# Reading a minibinder's interface with shikimate kinase

The starting design is an 81-residue minibinder that lays its first helix against shikimate kinase from Sphingobacteriaceae, with further contacts in and around its fourth helix.

Target sequence: MLTRHIFLIGFMGVGKTTNGKKLADLLNSNFIDLDDLFVTQEGISISEYFGTHGEENFRQKEKEILQNLHKIAPAVIATGGGAPCFFDNMEWMNQNGITIYLQIPPKALAKRLANSKKSKRPLIQHLNEDEILTFINDKMMYRHPFYAKAHHHVNVIDLDLQQLVLTLGL

Starting binder: MDVSELTREQLELRVRLYSKILRGLAEDPDISEGDRAAVRGIGAAVEAARQRGDLQEQVAILLRELPKKGLFLPLFYPPYN

Predicted starting complex, target first:
Amino acid sequence: MLTRHIFLIGFMGVGKTTNGKKLADLLNSNFIDLDDLFVTQEGISISEYFGTHGEENFRQKEKEILQNLHKIAPAVIATGGGAPCFFDNMEWMNQNGITIYLQIPPKALAKRLANSKKSKRPLIQHLNEDEILTFINDKMMYRHPFYAKAHHHVNVIDLDLQQLVLTLGL
Amino acid sequence: MDVSELTREQLELRVRLYSKILRGLAEDPDISEGDRAAVRGIGAAVEAARQRGDLQEQVAILLRELPKKGLFLPLFYPPYN
Repeated sequence: MLTRHIFLIGFMGVGKTTNGKKLADLLNSNFIDLDDLFVTQEGISISEYFGTHGEENFRQKEKEILQNLHKIAPAVIATGGGAPCFFDNMEWMNQNGITIYLQIPPKALAKRLANSKKSKRPLIQHLNEDEILTFINDKMMYRHPFYAKAHHHVNVIDLDLQQLVLTLGL
Repeated sequence: MDVSELTREQLELRVRLYSKILRGLAEDPDISEGDRAAVRGIGAAVEAARQRGDLQEQVAILLRELPKKGLFLPLFYPPYN
């Protein structure tokens, strides 16, 4: 039985939700997607919330929802890509659970996003693969120092979830 | 990032990339009017630099202003990632 939260951290499209659900199944634990929890609690989409209340209010609410997770039974948590980068959220997650940075090589991620059904990603749907790679690299310059503070770092290309469970002592 | 270390090709790629993102934000019905005004202001500054032929300034404006204002909405509109 899981005794602490497991926080999955990483850039968009790295597979936090897919691998998080599989990991939760292996551990017989709950899975929570932080963005879905936000939508459920606020009653509107993240897009609507951002448009109505702005980024600062979104990030404050995101922090509240994240840090109130200490009140619930341990689960596998997929975090939003920006959540670790604001306030004391990264430090809080390290103190209140096990943090796992899911990495993918930027070139592989860019290829994955370029080949996906782009109609579901409005801001990248008009970008070619080189532009997506540049975007990932530019964004990672800011985000990587936060993600790198995670307890564990794994490459999703070679990820063996059963081996990860053994590594975590679970 | 230090834009003075970028090649012309790297600068041109970033202008194309971030101009497409800026246009997408300006057309997004879900951002606040304050954020839309900020996006238009960034666009005007970038256009002024373009008319002066200053490619480094265009990129410097985009890299400085977009992250500070959190205007990269795909990271706030993940397809739930």

The binder's first helix meets the target's His126 and Leu127, in a loop, and Glu131, Thr134, Phe135 and Asp138, in a helix. Its fourth helix reaches the target's Phe50, Phe135 and Lys139. Every structure and binding outcome here is computed, and none is measured. Each variant is made from, and compared with, the best design so far.

## 1. L17M

The binder's Leu17, in the first helix, rests against the target's Leu127, Glu131, Thr134 and Phe135. What does a more flexible methionine do here?

Result: The substitution is predicted to be tolerated, but is not kept. Met17 touches the same residues, suggesting that one hydrophobic side chain can stand in for the other.

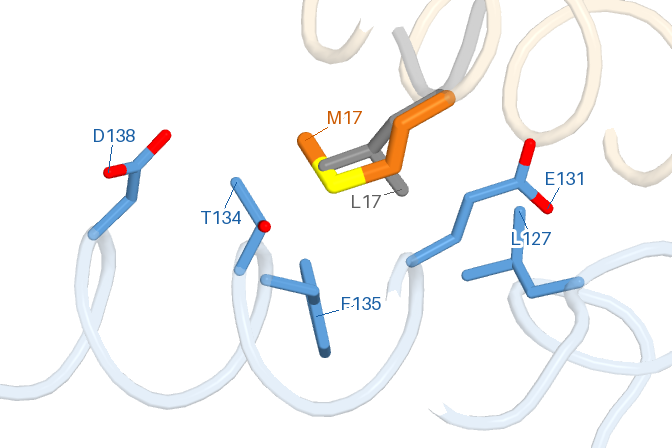
L17M, with the old side chain gray, the new one orange, and the target's Leu127, Glu131, Thr134, Phe135 and Asp138 blue. Here and below, any dashes link polar atoms that lie close in one sampled model; the text counts only contacts that most of the models share.

## 2. Y18K

Next along the binder's helix, Tyr18 lies against the target's Phe135 and Asp138 and hydrogen-bonds to the latter. How does a positively charged lysine fare?

Result: A large predicted loss follows, with no reliable placement of the binder. Lysine could in principle pair with the aspartate, but charge apparently cannot replace the ring and its hydroxyl.

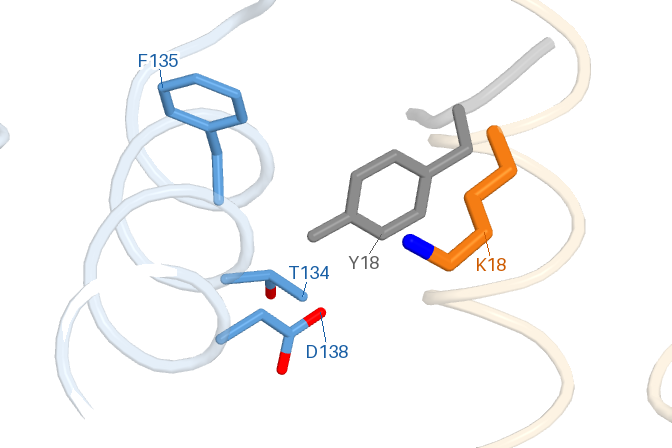
Y18K beside the target's Thr134, Phe135 and Asp138.

## 3. Y18M

Methionine offers hydrophobic surface instead. What happens when it takes the place of the binder's Tyr18 against the target's Phe135 and Asp138?

Result: This is predicted to be severely damaging, and the binding mode is again uncertain. Both substitutions suggest that the site favors tyrosine's combination of aromatic packing and hydrogen bonding.

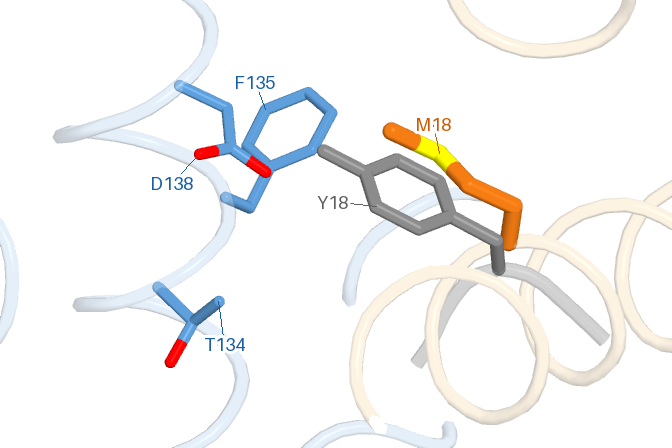
Y18M with the target's Thr134, Phe135 and Asp138.

## 4. N81Y

The binder's last residue, Asn81, only grazes the target from Gly13 to Thr17. Does a large aromatic side chain change anything?

Result: The prediction is essentially unchanged, and Asn81 stays. The binder shifts, but Tyr81 finds no lasting partner, which may be why its bulk adds nothing.

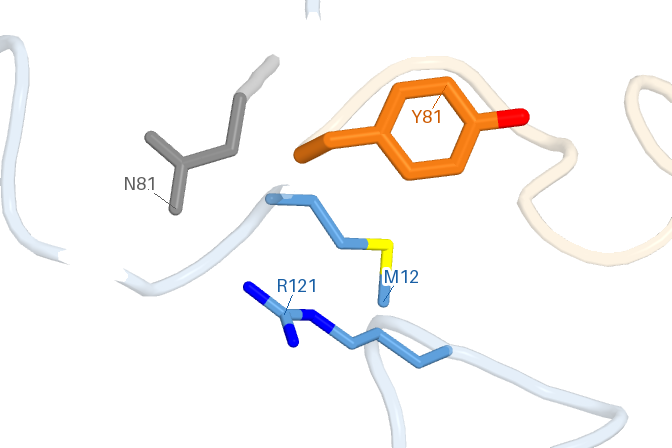
N81Y near the target's Met12 and Arg121, with the old binder laid onto the new pose.

## 5. K20Q

In the binder's first helix, Lys20 forms a salt bridge with the target's Glu131, leans on Leu127 and hydrogen-bonds to the backbone of His126. What follows from a polar but neutral glutamine?

Result: It brings a predicted loss and leaves the pose uncertain. Glutamine can donate hydrogen bonds but cannot form a salt bridge, so the missing charge is a likely cause.

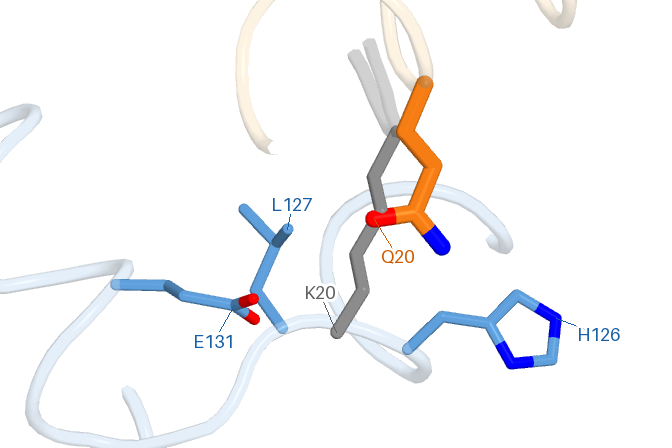
K20Q among the target's His126, Leu127 and Glu131.

## 6. R14M and P79D

The binder's Arg14, in the first helix, touches the target's Thr134 and pairs with Asp138. Pro79, in the binder's tail, just brushes the target's Arg121. What if they become methionine and aspartate, respectively?

Result: Together they are predicted to be highly damaging, and no dependable pose emerges. Losing the salt bridge is a plausible cause, as is loosening the tail while adding a charge, but the effects cannot be separated.

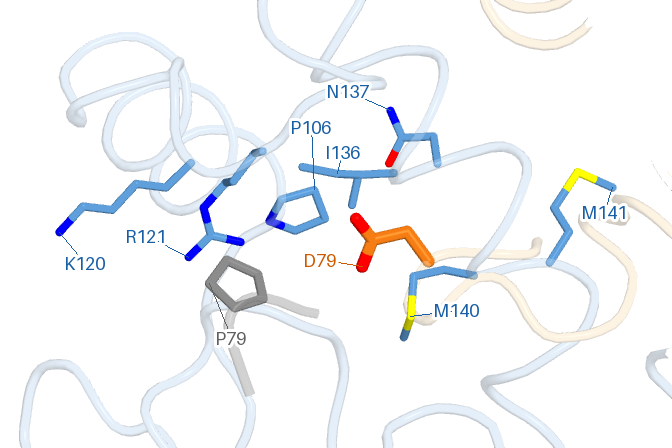
P79D, laid onto the earlier design's pose, near target residues including Lys120, Arg121 and Met140.

## 7. I21M

Ile21, in the binder's first helix, contacts only the target's Phe135. How does a longer, unbranched methionine compare?

Result: A predicted gain makes this the best design so far. Met21 keeps that contact and adds the target's Leu123 and Leu127, so its reach probably fills the hydrophobic patch better. The binder also shifts, bringing its Arg23 to the target's His126 and its Leu25 to the target's Leu123, while its Lys20 and Gly70 give up hydrogen bonds.

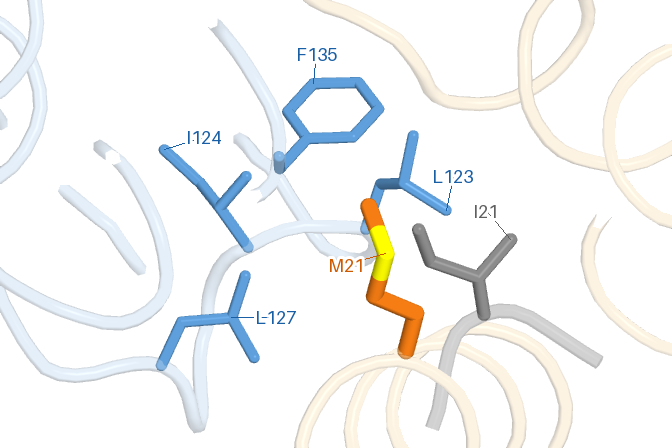
I21M with the target's Leu123, Ile124, Leu127 and Phe135.

## 8. M21F

The binder's Met21 now sits among the target's Leu123, Leu127 and Phe135. How does this patch receive phenylalanine?

Result: The predicted loss is large, and the binder cannot be placed reliably. A rigid ring may be too wide for a space that methionine can bend into.

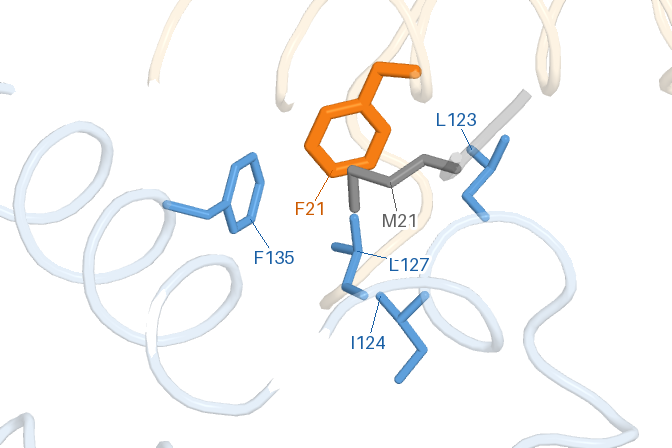
M21F with the target's Leu123, Ile124, Leu127 and Phe135.

## 9. G70D

Gly70, in the loop before the binder's fourth helix, now has no consistent contact with the target. What does aspartate bring?

Result: The substitution is predicted to be neutral and is set aside. In a shifted pose, Asp70 forms salt bridges with the target's Arg59, Lys139 and Arg143, and its backbone hydrogen-bonds to Glu55. Repulsion from that glutamate, along with lost packing at the binder's Lys20, may cancel the benefit.

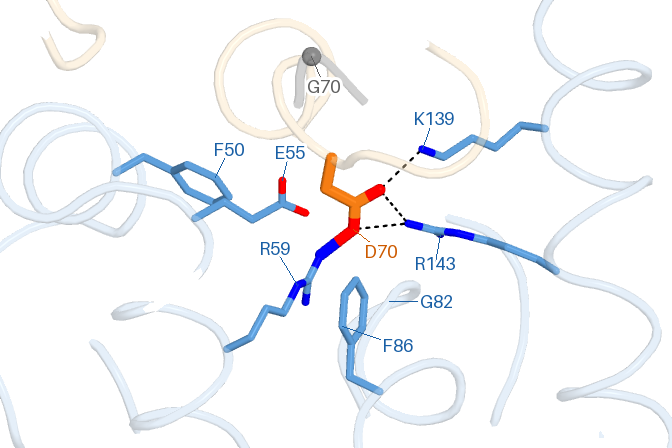
G70D near target residues including Glu55, Arg59, Lys139 and Arg143, with the old binder laid onto the new pose.

## 10. G70M

What if the same unengaged Gly70 of the binder becomes a hydrophobic methionine?

Result: It is predicted to be tolerated, and glycine stays. The pose moves and Met70 meets the target's Leu123, while the binder's Leu75 leaves the target's Met12 and Leu123. This looks like an even exchange of contacts.

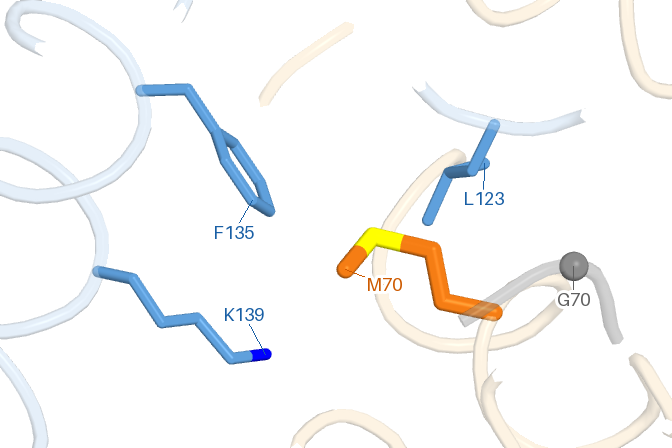
G70M beside the target's Leu123, Phe135 and Lys139.

## 11. L17S

In the best design so far, the binder's Leu17 touches the target's Glu131 and Thr134. How does a small, polar serine suit these neighbors?

Result: Serine is predicted to be very damaging, with no trustworthy pose. Even polar neighbors offer carbon atoms for packing, and serine probably supplies too little hydrophobic surface to cover them.

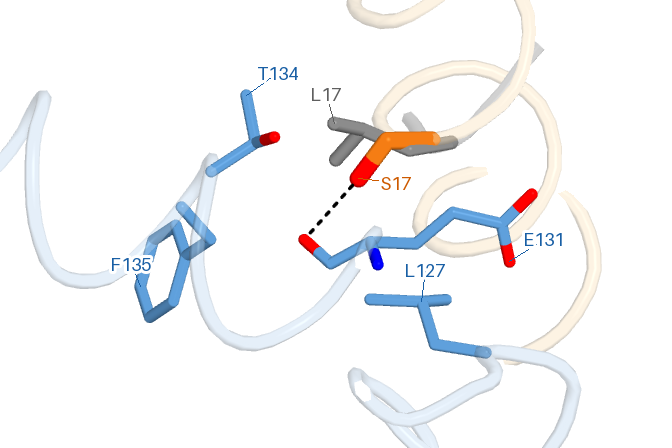
L17S with the target's Leu127, Glu131, Thr134 and Phe135.

## 12. R23Q

Arg23, in the binder's first helix, lies against the target's His126 and hydrogen-bonds to it. Does a change to glutamine matter?

Result: Little changes in the prediction, so Arg23 remains. Gln23 retains the packing without the hydrogen bond, suggesting that this bond contributes little.

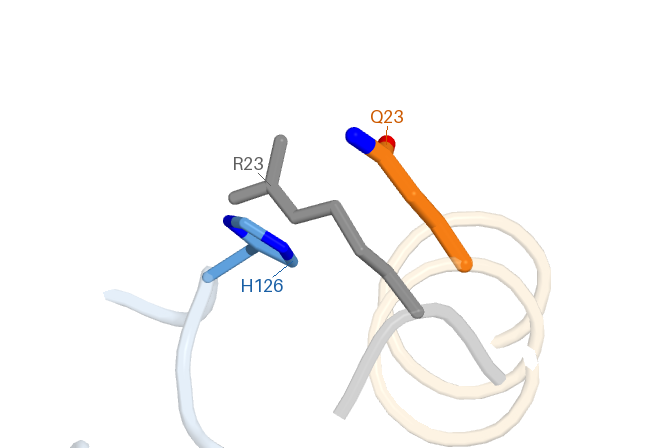
R23Q next to the target's His126.

## 13. K20A

The binder's Lys20 now runs along the target's His126, Leu127 and Glu131, still pairing with the glutamate. What comes of trimming it to helix-friendly alanine?

Result: The outcome is a large predicted loss and an unresolved pose. Glutamine costs less, albeit in an earlier design, which suggests that lysine's length matters as well as its charge.

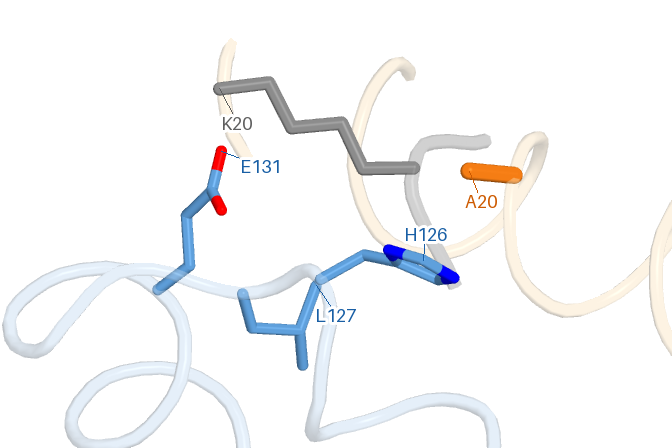
K20A among the target's His126, Leu127 and Glu131.

## 14. D28S and F76E

Asp28, in a binder loop, touches the target's Pro122, while Phe76, in the binder's fourth helix, touches the target's Met12. How do serine and glutamate, respectively, perform in their places?

Result: The pair is predicted to be advantageous, and both are carried forward. Each keeps its old partner, and Glu76 adds salt bridges with the target's Arg59, Lys139 and Arg143. Matching that positive cluster is a likely explanation, though neither substitution is tested alone.

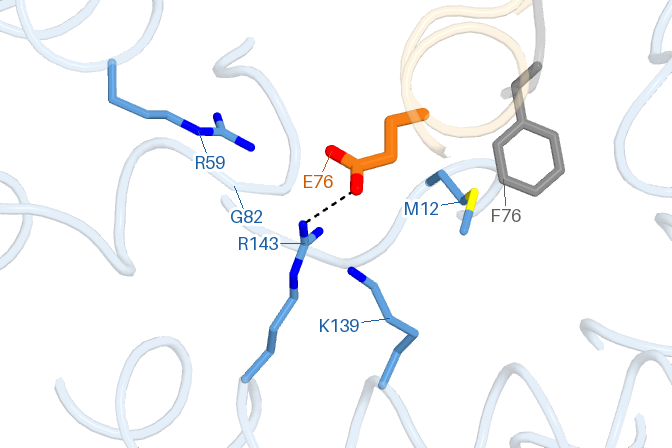
F76E with the target's Met12, Arg59, Gly82, Lys139 and Arg143, the old binder laid onto the new pose.

## 15. L17V

The binder's Leu17 still rests on the target's Glu131 and Thr134. What does the shorter, branched valine do?

Result: Valine gives a predicted gain and is kept. Val17 holds both contacts and adds the target's Leu127. Elsewhere, the binder's Arg23 gains a hydrogen bond to the target's His126, and its Glu76 loses the bridge to the target's Lys139. Taken with methionine and serine, this suggests that the position needs a hydrophobic side chain and that a compact one fits this pose best.

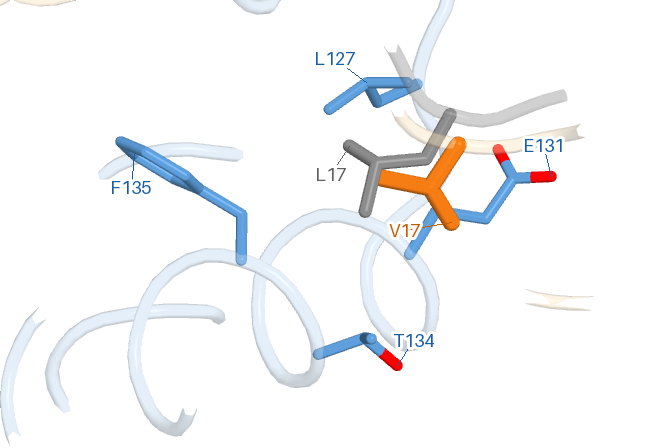
L17V with the target's Leu127, Glu131, Thr134 and Phe135.

## 16. E27R

At the end of the binder's first helix, Glu27 hydrogen-bonds to the target's His126. What is the effect of reversing its charge with arginine?

Result: The reversal is predicted to be damaging. Arg27 finds no stable partner, and the binder's Lys20 and Arg23 also lose contact with that histidine. Glutamate may help hold this group of contacts together.

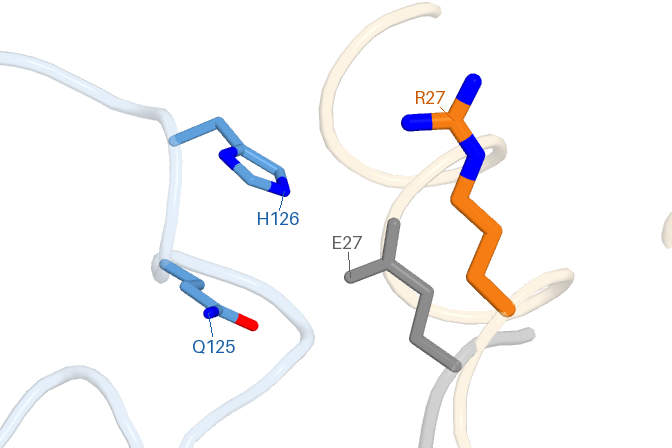
E27R near the target's Gln125 and His126.

## 17. P74L

Pro74, in the binder's fourth helix, makes only glancing contact with the target's Pro122. How does leucine fare there?

Result: It is predicted to be advantageous and is retained. Leu74 settles against the target's Phe50, and nearby packing rearranges, with the binder's Phe72 and Leu75 leaving the target's Leu123. The new hydrophobic contact probably helps, and removing proline may also ease the helix.

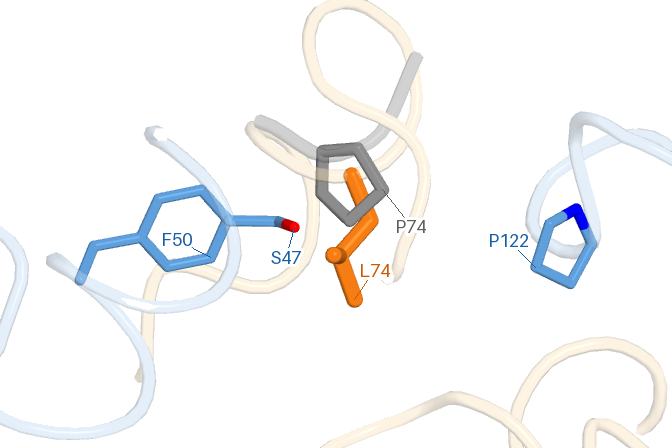
P74L with the target's Ser47, Phe50 and Pro122.

## What this target wants from a binder

The best design overall carries L17V, I21M, D28S, P74L and F76E. It shows a large predicted gain over the start and a confidently modelled interface.

Final binder: MDVSELTREQLELRVRVYSKMLRGLAESPDISEGDRAAVRGIGAAVEAARQRGDLQEQVAILLRELPKKGLFLLLEYPPYN

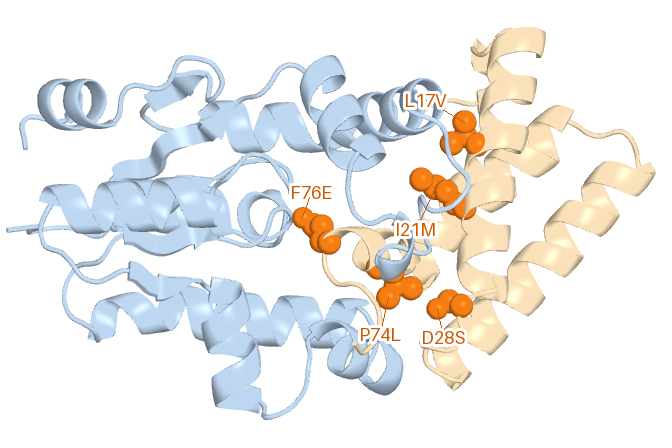
The final complex, with the target pale blue, the binder pale orange and the side chains that differ from the start as orange spheres.

Along the binder's first helix, the predictions favor a compact hydrophobic residue at 17 and a flexible one at 21, which together cover the target's Leu123, Leu127 and Phe135. They also favor tyrosine at 18 for the target's Phe135 and Asp138, lysine at 20 for its Glu131, and glutamate at 27 for its His126. Less certainly, they support keeping the binder's Arg14 paired with the target's Asp138.

In the fourth helix, they favor leucine at 74 against the target's Phe50 and, tested only alongside serine at 28, glutamate at 76 facing the target's Arg143. The binder's Phe72, Leu73, Leu75 and Tyr77 add modelled packing, though no variant tests them.

The substitutions to avoid, by these predictions, put a small polar residue at binder position 17 or a rigid ring at 21, remove the tyrosine at 18, neutralize 20 or reverse the charge at 27. Those tried at 23, 70 and 81 make little difference, even when they add salt bridges, so a new contact has to be weighed against what the rest of the interface gives up.